The target is an MPN domain-containing protein, and the sequence used here may represent just one domain of it.

Target sequence: MLHVVQRKDTLDKIGYEELVDIDGIGETKACQILASFELARRYFGKKDVKITFPSDVLPFVRDISDKRQEHFVCLALNGANEVIGNRVVTVGLLNSNQVHPREVFSDAIVDRAASIILVHNHPSGDTEPSQEDIAITKRLVQAGELLGIKIHDHVIMSKNGYTSMKERGVI

The site of interest runs from about D48 to S65 of the target, through loops and short helices, and takes in a neighboring stretch from M157 to E167. It presents a mixture of charged, polar and hydrophobic side chains. The binder is a nanobody (VHH) of 115 residues.

Starting nanobody: EVQLVESGGGLVQAGESLRLSCAASGSISGIDAWGWYRQPPGKQREGVAAIFSDGSPAYAESVKGRFAISKANAKNTVYLQMNSLRPEDTAVYYCKVLKGHDDYWGQGTQVTVSS

A model of the two together, with the target as the first chain:
Amino acid sequence: MLHVVQRKDTLDKIGYEELVDIDGIGETKACQILASFELARRYFGKKDVKITFPSDVLPFVRDISDKRQEHFVCLALNGANEVIGNRVVTVGLLNSNQVHPREVFSDAIVDRAASIILVHNHPSGDTEPSQEDIAITKRLVQAGELLGIKIHDHVIMSKNGYTSMKERGVI
Amino acid sequence: EVQLVESGGGLVQAGESLRLSCAASGSISGIDAWGWYRQPPGKQREGVAAIFSDGSPAYAESVKGRFAISKANAKNTVYLQMNSLRPEDTAVYYCKVLKGHDDYWGQGTQVTVSS
Repeated sequence: MLHVVQRKDTLDKIGYEELVDIDGIGETKACQILASFELARRYFGKKDVKITFPSDVLPFVRDISDKRQEHFVCLALNGANEVIGNRVVTVGLLNSNQVHPREVFSDAIVDRAASIILVHNHPSGDTEPSQEDIAITKRLVQAGELLGIKIHDHVIMSKNGYTSMKERGVI
Repeated sequence: EVQLVESGGGLVQAGESLRLSCAASGSISGIDAWGWYRQPPGKQREGVAAIFSDGSPAYAESVKGRFAISKANAKNTVYLQMNSLRPEDTAVYYCKVLKGHDDYWGQGTQVTVSS
């Protein structure tokens, strides 16, 4: 059973992220390359951390902080708030027609996620939520309620910092 | 570039208190948050408490009302006061500093709570 398994004793986060960014190596092959011990989706090293505070998501998505296009990411969590999936849902201009609940929740359902956290970057460096960001968030929260998959937060990040929609009261 | 040293761990009985300290050195300007995390035996590291640059604290639900985080700015030290300890609080406790997007971690201090 694979939940975001973090263990190969000498692995680090950069190695996993580099592997999954290589064309032809998807998440499954990255796990297979790293899985001499426990099956793992990401390098977690000895500092693998459950999501407790919004900033705890940043190590899982550090690679998108300086991307020149918006990347919308879904982190799938199990019942213990451990990350079990990390998938880019869309790249490019984000609007409520492009970020569809089917695309966000499909892999979360297959992975049997108890909950998810949404993340996207703002290439501008500003982390203030746009009206479109707020609308997308509310639509997805409603869909999650119907599907039984709670959205804990939607974090907007940039190279300069992050903003949590939950802390802003949007969720 | 930020170096963190935890202290204050040990063996205590359920219901007792401990105070952990974390001293920071090195490139300590621009720290966004200080945090305490713990790794229970056989489990992933989890957040316990955080204090942000504006002085506001945050706590995991399992420790609210029992633990208190505080910061002594003049000493570049953050504290975790742990009251009413339970066996479930047994873990290695780590100090973390968030500076920009980078996490800096200490080596950890063991806290063991016997029943």

Residues are numbered sequentially along each chain, without an antibody numbering scheme. Every structure and every gain, loss or neutral effect described here is computed rather than measured. Each variant is made from, and compared with, the best design so far, called the parent.

## Variant 1: D103E

The mutation lengthens an acidic side chain in the binder's CDR3 by one methylene group. The starting nanobody cannot be placed reliably on the target, so D103 has no known partners. Predicted binding is essentially unchanged. The placement remains uncertain, and the starting design stays the parent.

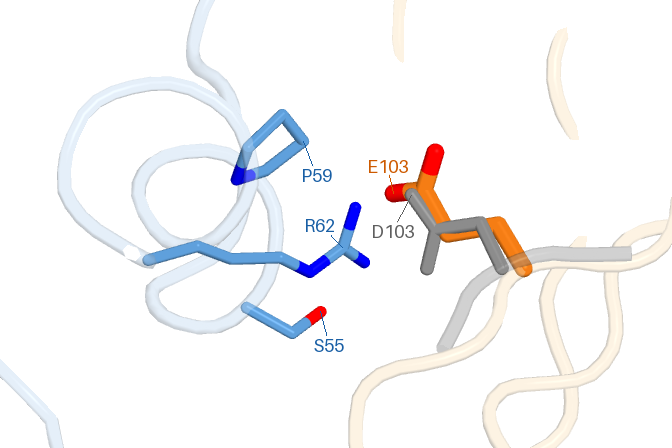
D103E near target S55, P59 and R62, with the old side chain in gray, the new one in orange and target residues in blue. The close-ups each come from a single predicted structure, whose polar contacts are dashed; only those that persist from model to model count as bonds in the text.

## Variant 2: H101D

An acid replaces H101 of CDR3, whose contacts are likewise undefined. The variant ranks worse and is discarded. Neither design settles into a dependable binding mode, so contacts cannot explain the difference.

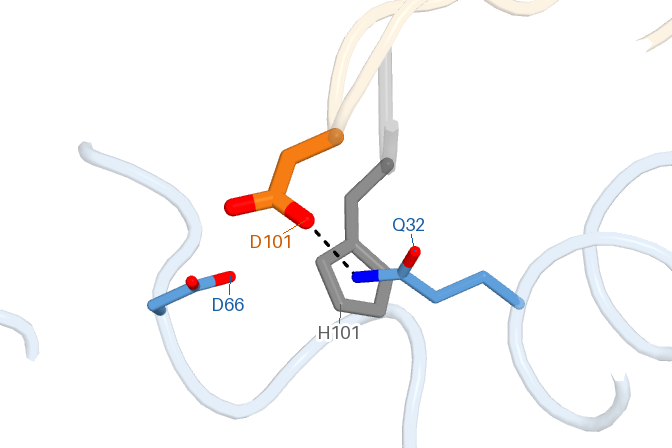
H101D with target Q32 and D66, the old binder superimposed on the new pose.

## Variant 3: D102E

D102, another CDR3 acid without an assignable partner, gains one methylene group. Predicted binding is improved, and D102E is carried forward. The nanobody now has a defined position, with E102 grazing target R62. The longer side chain may bring its carboxylate nearer the arginine, although so light a contact is thin evidence.

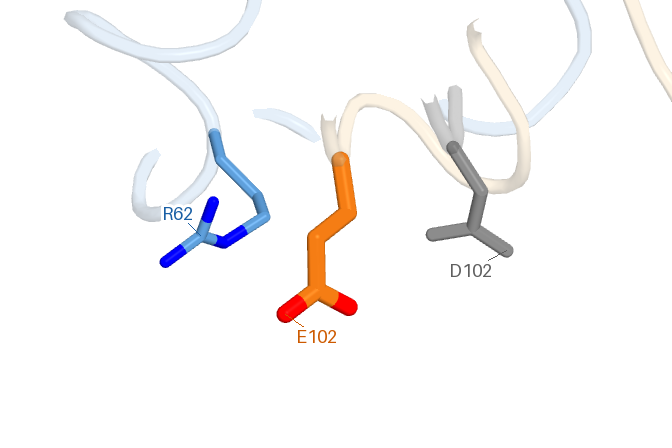
D102E shown with target R62.

## Variant 4: H101I

In the parent, H101 lies against target L58, R62 and M157 and hydrogen-bonds to the backbone of S158. With isoleucine in its place, predicted affinity increases greatly, and this variant becomes the parent.

I101 rests on target L58, K159 and G161, while its backbone hydrogen-bonds to R62. Binder D103 also gains a salt bridge to R62, though framework Q44 loses a hydrogen bond to target E82. A branched hydrocarbon probably suits the surface around L58 better than a polar ring, and may seat the loop so that its backbone and acids can engage the arginine.

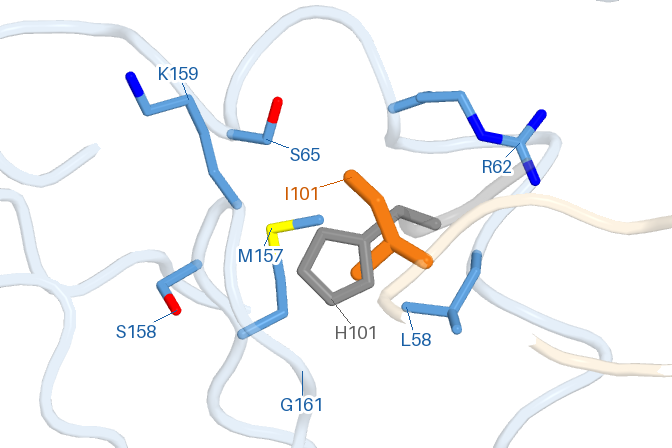
H101I among target L58, R62, S65, M157, S158, K159 and G161.

## Variant 5: F52R

F52, in the binder's CDR2, only brushes target Y162, and the mutation exchanges its ring for a flexible, positively charged chain. The variant is far less likely to bind, by the model, and is dropped.

R52 does form a salt bridge with target E167. Elsewhere, however, binder K96 loses its salt bridge to target D56, and binder Q44 leaves target E82. The new ion pair seems to come at the expense of the wider fit.

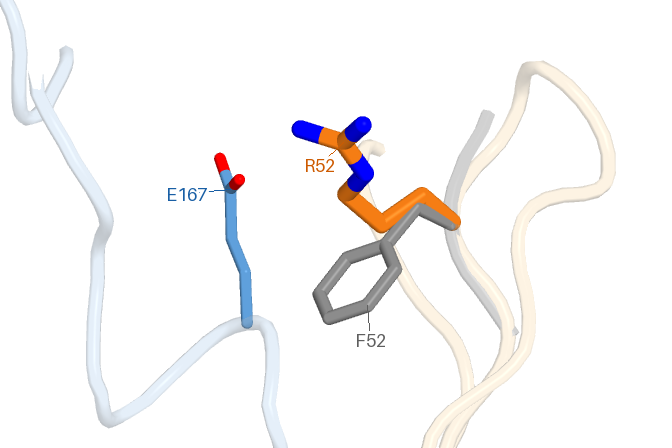
F52R with target E167, the old binder overlaid on the new pose.

## Variant 6: Y59F/I101F

Binder Y59, in CDR2, makes glancing contact with target F53, while I101 sits against target L58, K159 and G161. Changing both to phenylalanine sharply reduces predicted binding, so the parent is retained.

F59 meets F53 as lightly as before. F101 spreads over target L58, R62, S65, M157 and K159, but the backbone hydrogen bond to R62 disappears, as does the salt bridge from binder D103. Binder Q44 gains a hydrogen bond to the backbone of target A80. The ring at 101 may be too bulky for the loop's earlier seating, though the two mutations cannot be judged separately.

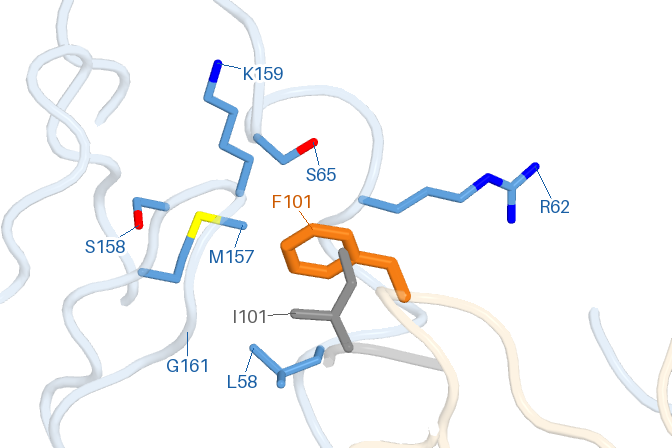
I101F beside target L58, R62, S65, M157, S158, K159 and G161.

## Variant 7: I101L/Y104Q

Here I101, the binder's contact with target L58, K159 and G161, becomes its isomer leucine. Y104, a CDR3 residue with no persistent partner, becomes glutamine. The pair ranks worse and is not kept.

L101 preserves the isoleucine's contacts and adds target M157, while Q104 stays clear of the target. The bridge from binder D103 to target R62 is again lost. Either altered branching at 101 or removal of the ring at 104 could be disturbing the loop.

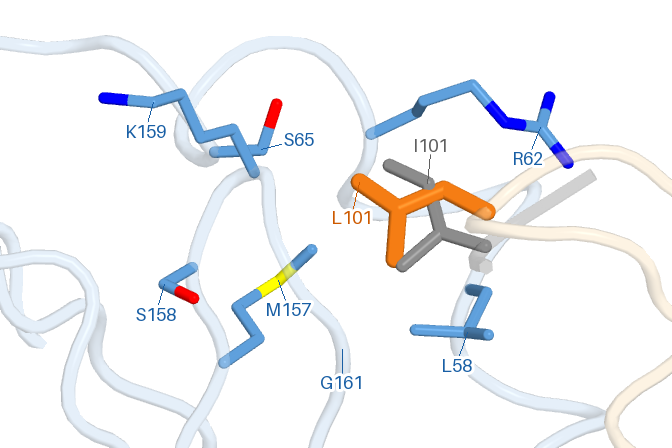
I101L with target L58, R62, S65, M157, S158, K159 and G161.

## Variant 8: A50Y

The small A50 of CDR2, which touches target F53, is enlarged to tyrosine. Predicted affinity stays about level, and the parent keeps its alanine. Y50 maintains the F53 contact and hydrogen-bonds to target S55, and binder I101 now also leans on target R62. There is apparently room for a ring, but the added contacts bring no clear benefit.

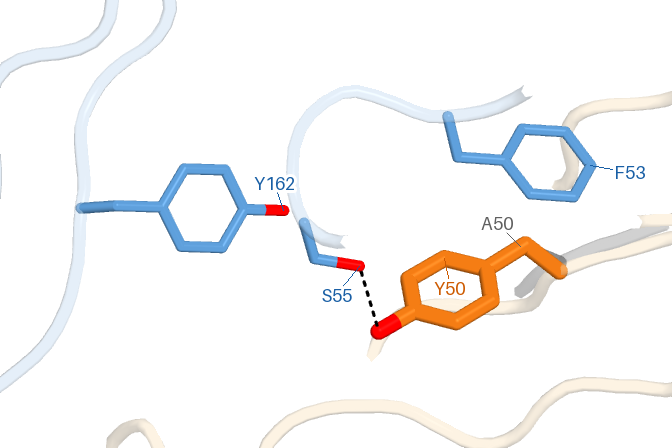
A50Y next to target F53, S55 and Y162.

## Variant 9: K96S

K96, at the base of CDR3, forms a salt bridge with target D56. Shortening it to serine gives a variant that is far inferior by the score and is set aside. S96 has no lasting contact with the target. Because this is a single mutation with no other evident change in contacts, it strongly suggests that the lysine's reach and charge anchor the interface.

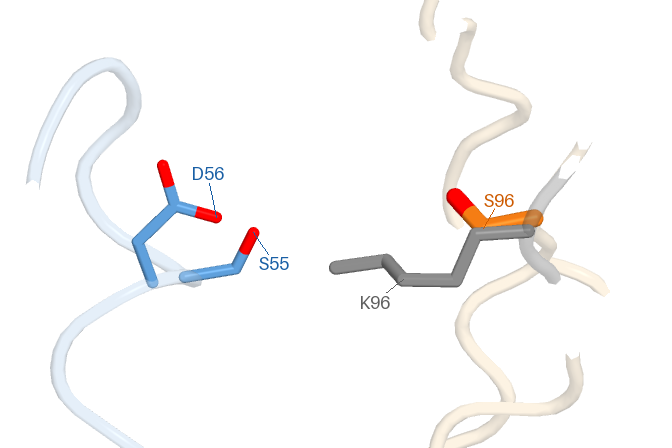
K96S opposite target S55 and D56.

## Variant 10: G100Y/I101V

In CDR3, G100 skims target N160 and G161, and I101 lies on target L58, K159 and G161. The first is enlarged to tyrosine and the second trimmed to valine. Predicted affinity decreases, and the parent stands.

Y100 covers target S65, M157, S158 and K159 and hydrogen-bonds to the S65 backbone. V101 meets target L58, R62 and S65, and binder L98 and D103 move against target P59. Two salt bridges are lost: binder E46 with target K50, and binder D103 with target R62. The interface appears to rearrange unfavorably, but neither mutation can be singled out.

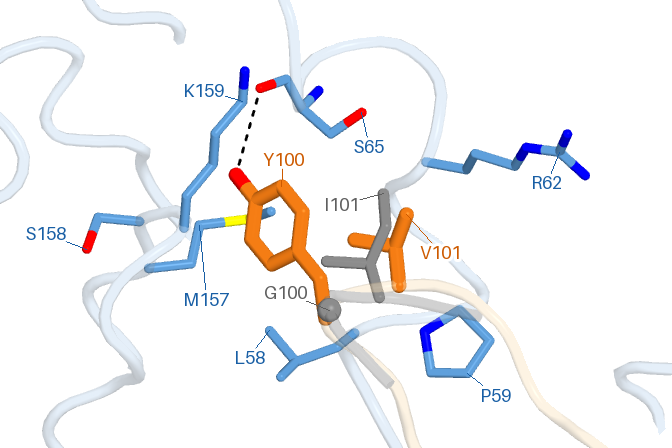
G100Y/I101V with target L58, P59, R62, S65, M157, S158 and K159, the old binder superimposed on the new pose.

## Variant 11: F52Y/G100T

Binder F52, lightly touching target Y162, acquires a hydroxyl group, and G100, at the edge of target N160 and G161, becomes threonine. The model finds this variant more likely to bind, and both mutations pass into the new parent.

Y52 hydrogen-bonds to target E167. T100 makes only faint contact with target L58, K159, N160 and G161, and binder I101 releases K159. Tyrosine plausibly adds a donor for the carboxylate while preserving the aromatic shape, and threonine may stiffen the loop. Their separate contributions are unknown.

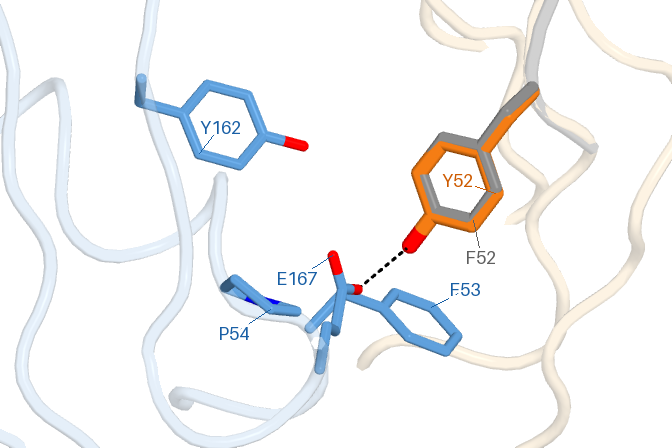
F52Y with target F53, P54, Y162 and E167.

## Variant 12: Y59W/I101L

Binder Y59, marginally in contact with target F53, becomes tryptophan. I101, now resting on target L58 and G161 with its backbone bonded to R62, becomes leucine. Predicted binding is greatly reduced, and neither mutation is adopted.

W59 still only grazes F53, although binder Y37 now reaches that ring. L101 contacts target L58, R62 and M157 without the backbone hydrogen bond, and the salt bridges from binder E46 and D103 are lost. Both variants containing L101 fare worse, which hints at a preference for isoleucine, but each carries a second mutation.

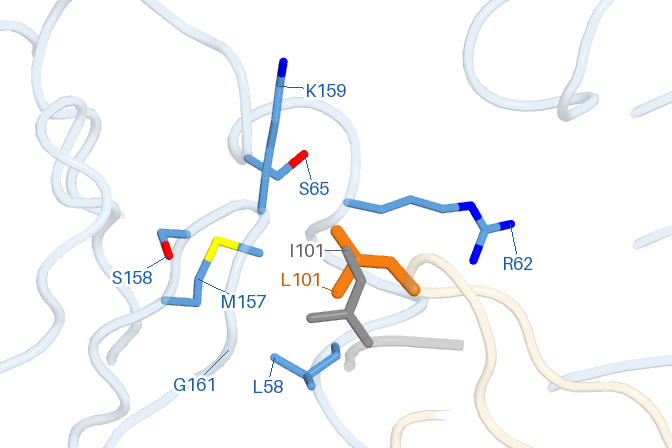
I101L amid target L58, R62, S65, M157, S158, K159 and G161.

## Variant 13: Y52R

Arginine replaces binder Y52, the hydrogen-bond partner of target E167. The variant ranks worse, so tyrosine stays. R52 lies against target Y162 and pairs with E167, while binder E102 loses its packing against target R62. Arginine has now fallen behind both aromatic residues here, suggesting that a rigid ring is worth more than an ion pair that water can compete for.

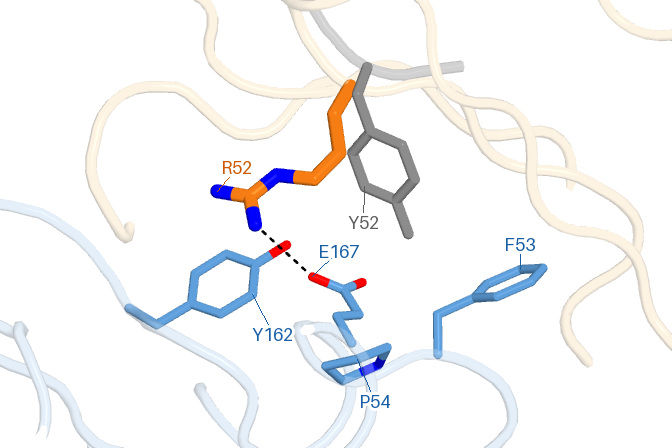
Y52R near target F53, P54, Y162 and E167.

## Variant 14: Y52R/A58Y

Binder Y52, bonded to target E167, again becomes arginine, and A58 of CDR2, which touches target F53, becomes tyrosine. The combination is inferior by the score and is discarded. R52 makes the same contacts as it does alone, and Y58 extends across target F53 and E167. The extra aromatic surface apparently does not make up for the change at 52.

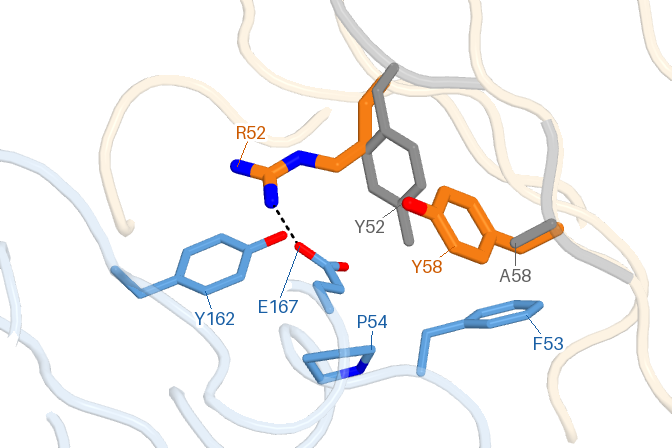
Y52R/A58Y with target F53, P54, Y162 and E167.

## Variant 15: D103E

This mutation is revisited in a parent where D103 forms a salt bridge with target R62. Predicted binding is about the same, and aspartate is retained.

E103 instead lies against target P59, close to the like charge of target D56. Binder E102 also loses its contact and salt bridge with R62. The contacts do not explain the neutral result, which cautions against blaming earlier declines on the D103 bridge alone.

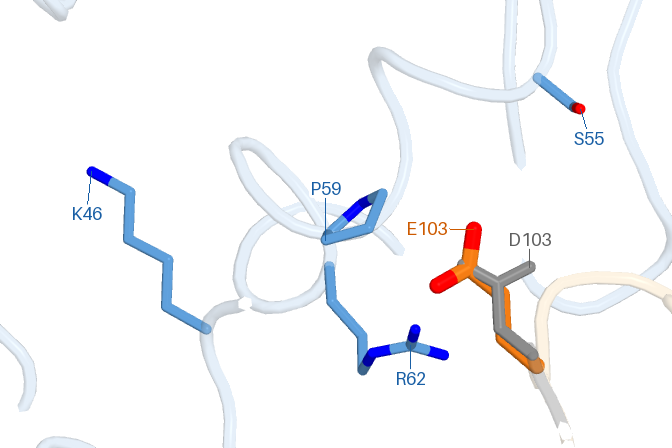
D103E with target K46, S55, P59 and R62.

## The resulting interface

The best design is variant 11, which carries F52Y/G100T/H101I/D102E. It ranks far better than the starting nanobody, and its interface is predicted with confidence.

Final nanobody: EVQLVESGGGLVQAGESLRLSCAASGSISGIDAWGWYRQPPGKQREGVAAIYSDGSPAYAESVKGRFAISKANAKNTVYLQMNSLRPEDTAVYYCKVLKTIEDYWGQGTQVTVSS

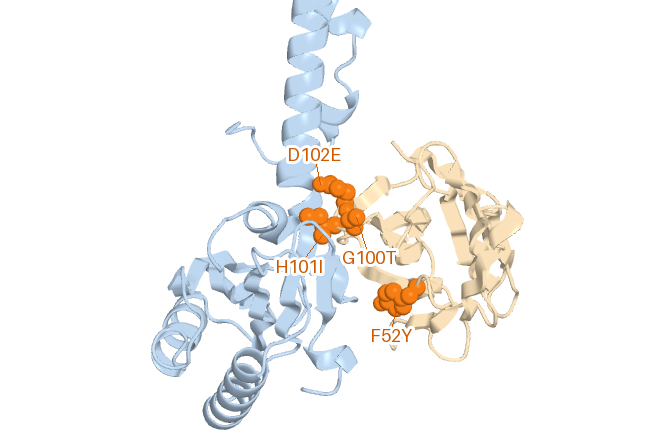
The final complex, with the target in pale blue, the binder in pale orange and the side chains that differ from the start as orange spheres.

The predictions favor a binder whose CDR3 supplies both charge and closely fitted hydrophobic contact. Lysine at 96 pairs with target D56. Isoleucine at 101 rests on target L58 and G161 and offers its backbone to R62, while binder L98 lies against target L58 and Y162. Acids at 102 and 103 face R62, with glutamate preferred at 102 and either acid tolerated at 103.

In CDR2, the predictions favor an aromatic residue at 52, where tyrosine can hydrogen-bond to target E167, and alanines suffice at 50 and 58 against target F53. The framework, left unmutated, completes the modelled interface: binder Y37 hydrogen-bonds to target D56, and binder Q44 to G47 run alongside target D48 to T52, with E46 pairing with K50.

The changes to avoid, by these predictions, are removing the lysine at 96, placing arginine at 52, and putting aspartate or histidine at 101. Other hydrophobic residues at 101, other aromatics at 59 and tyrosine at 100 also appear only in poorer designs, though always alongside a second mutation. On this surface, extra contacts alone are a poor guide, and the predictions tend to favor side chains that leave the surrounding fit intact.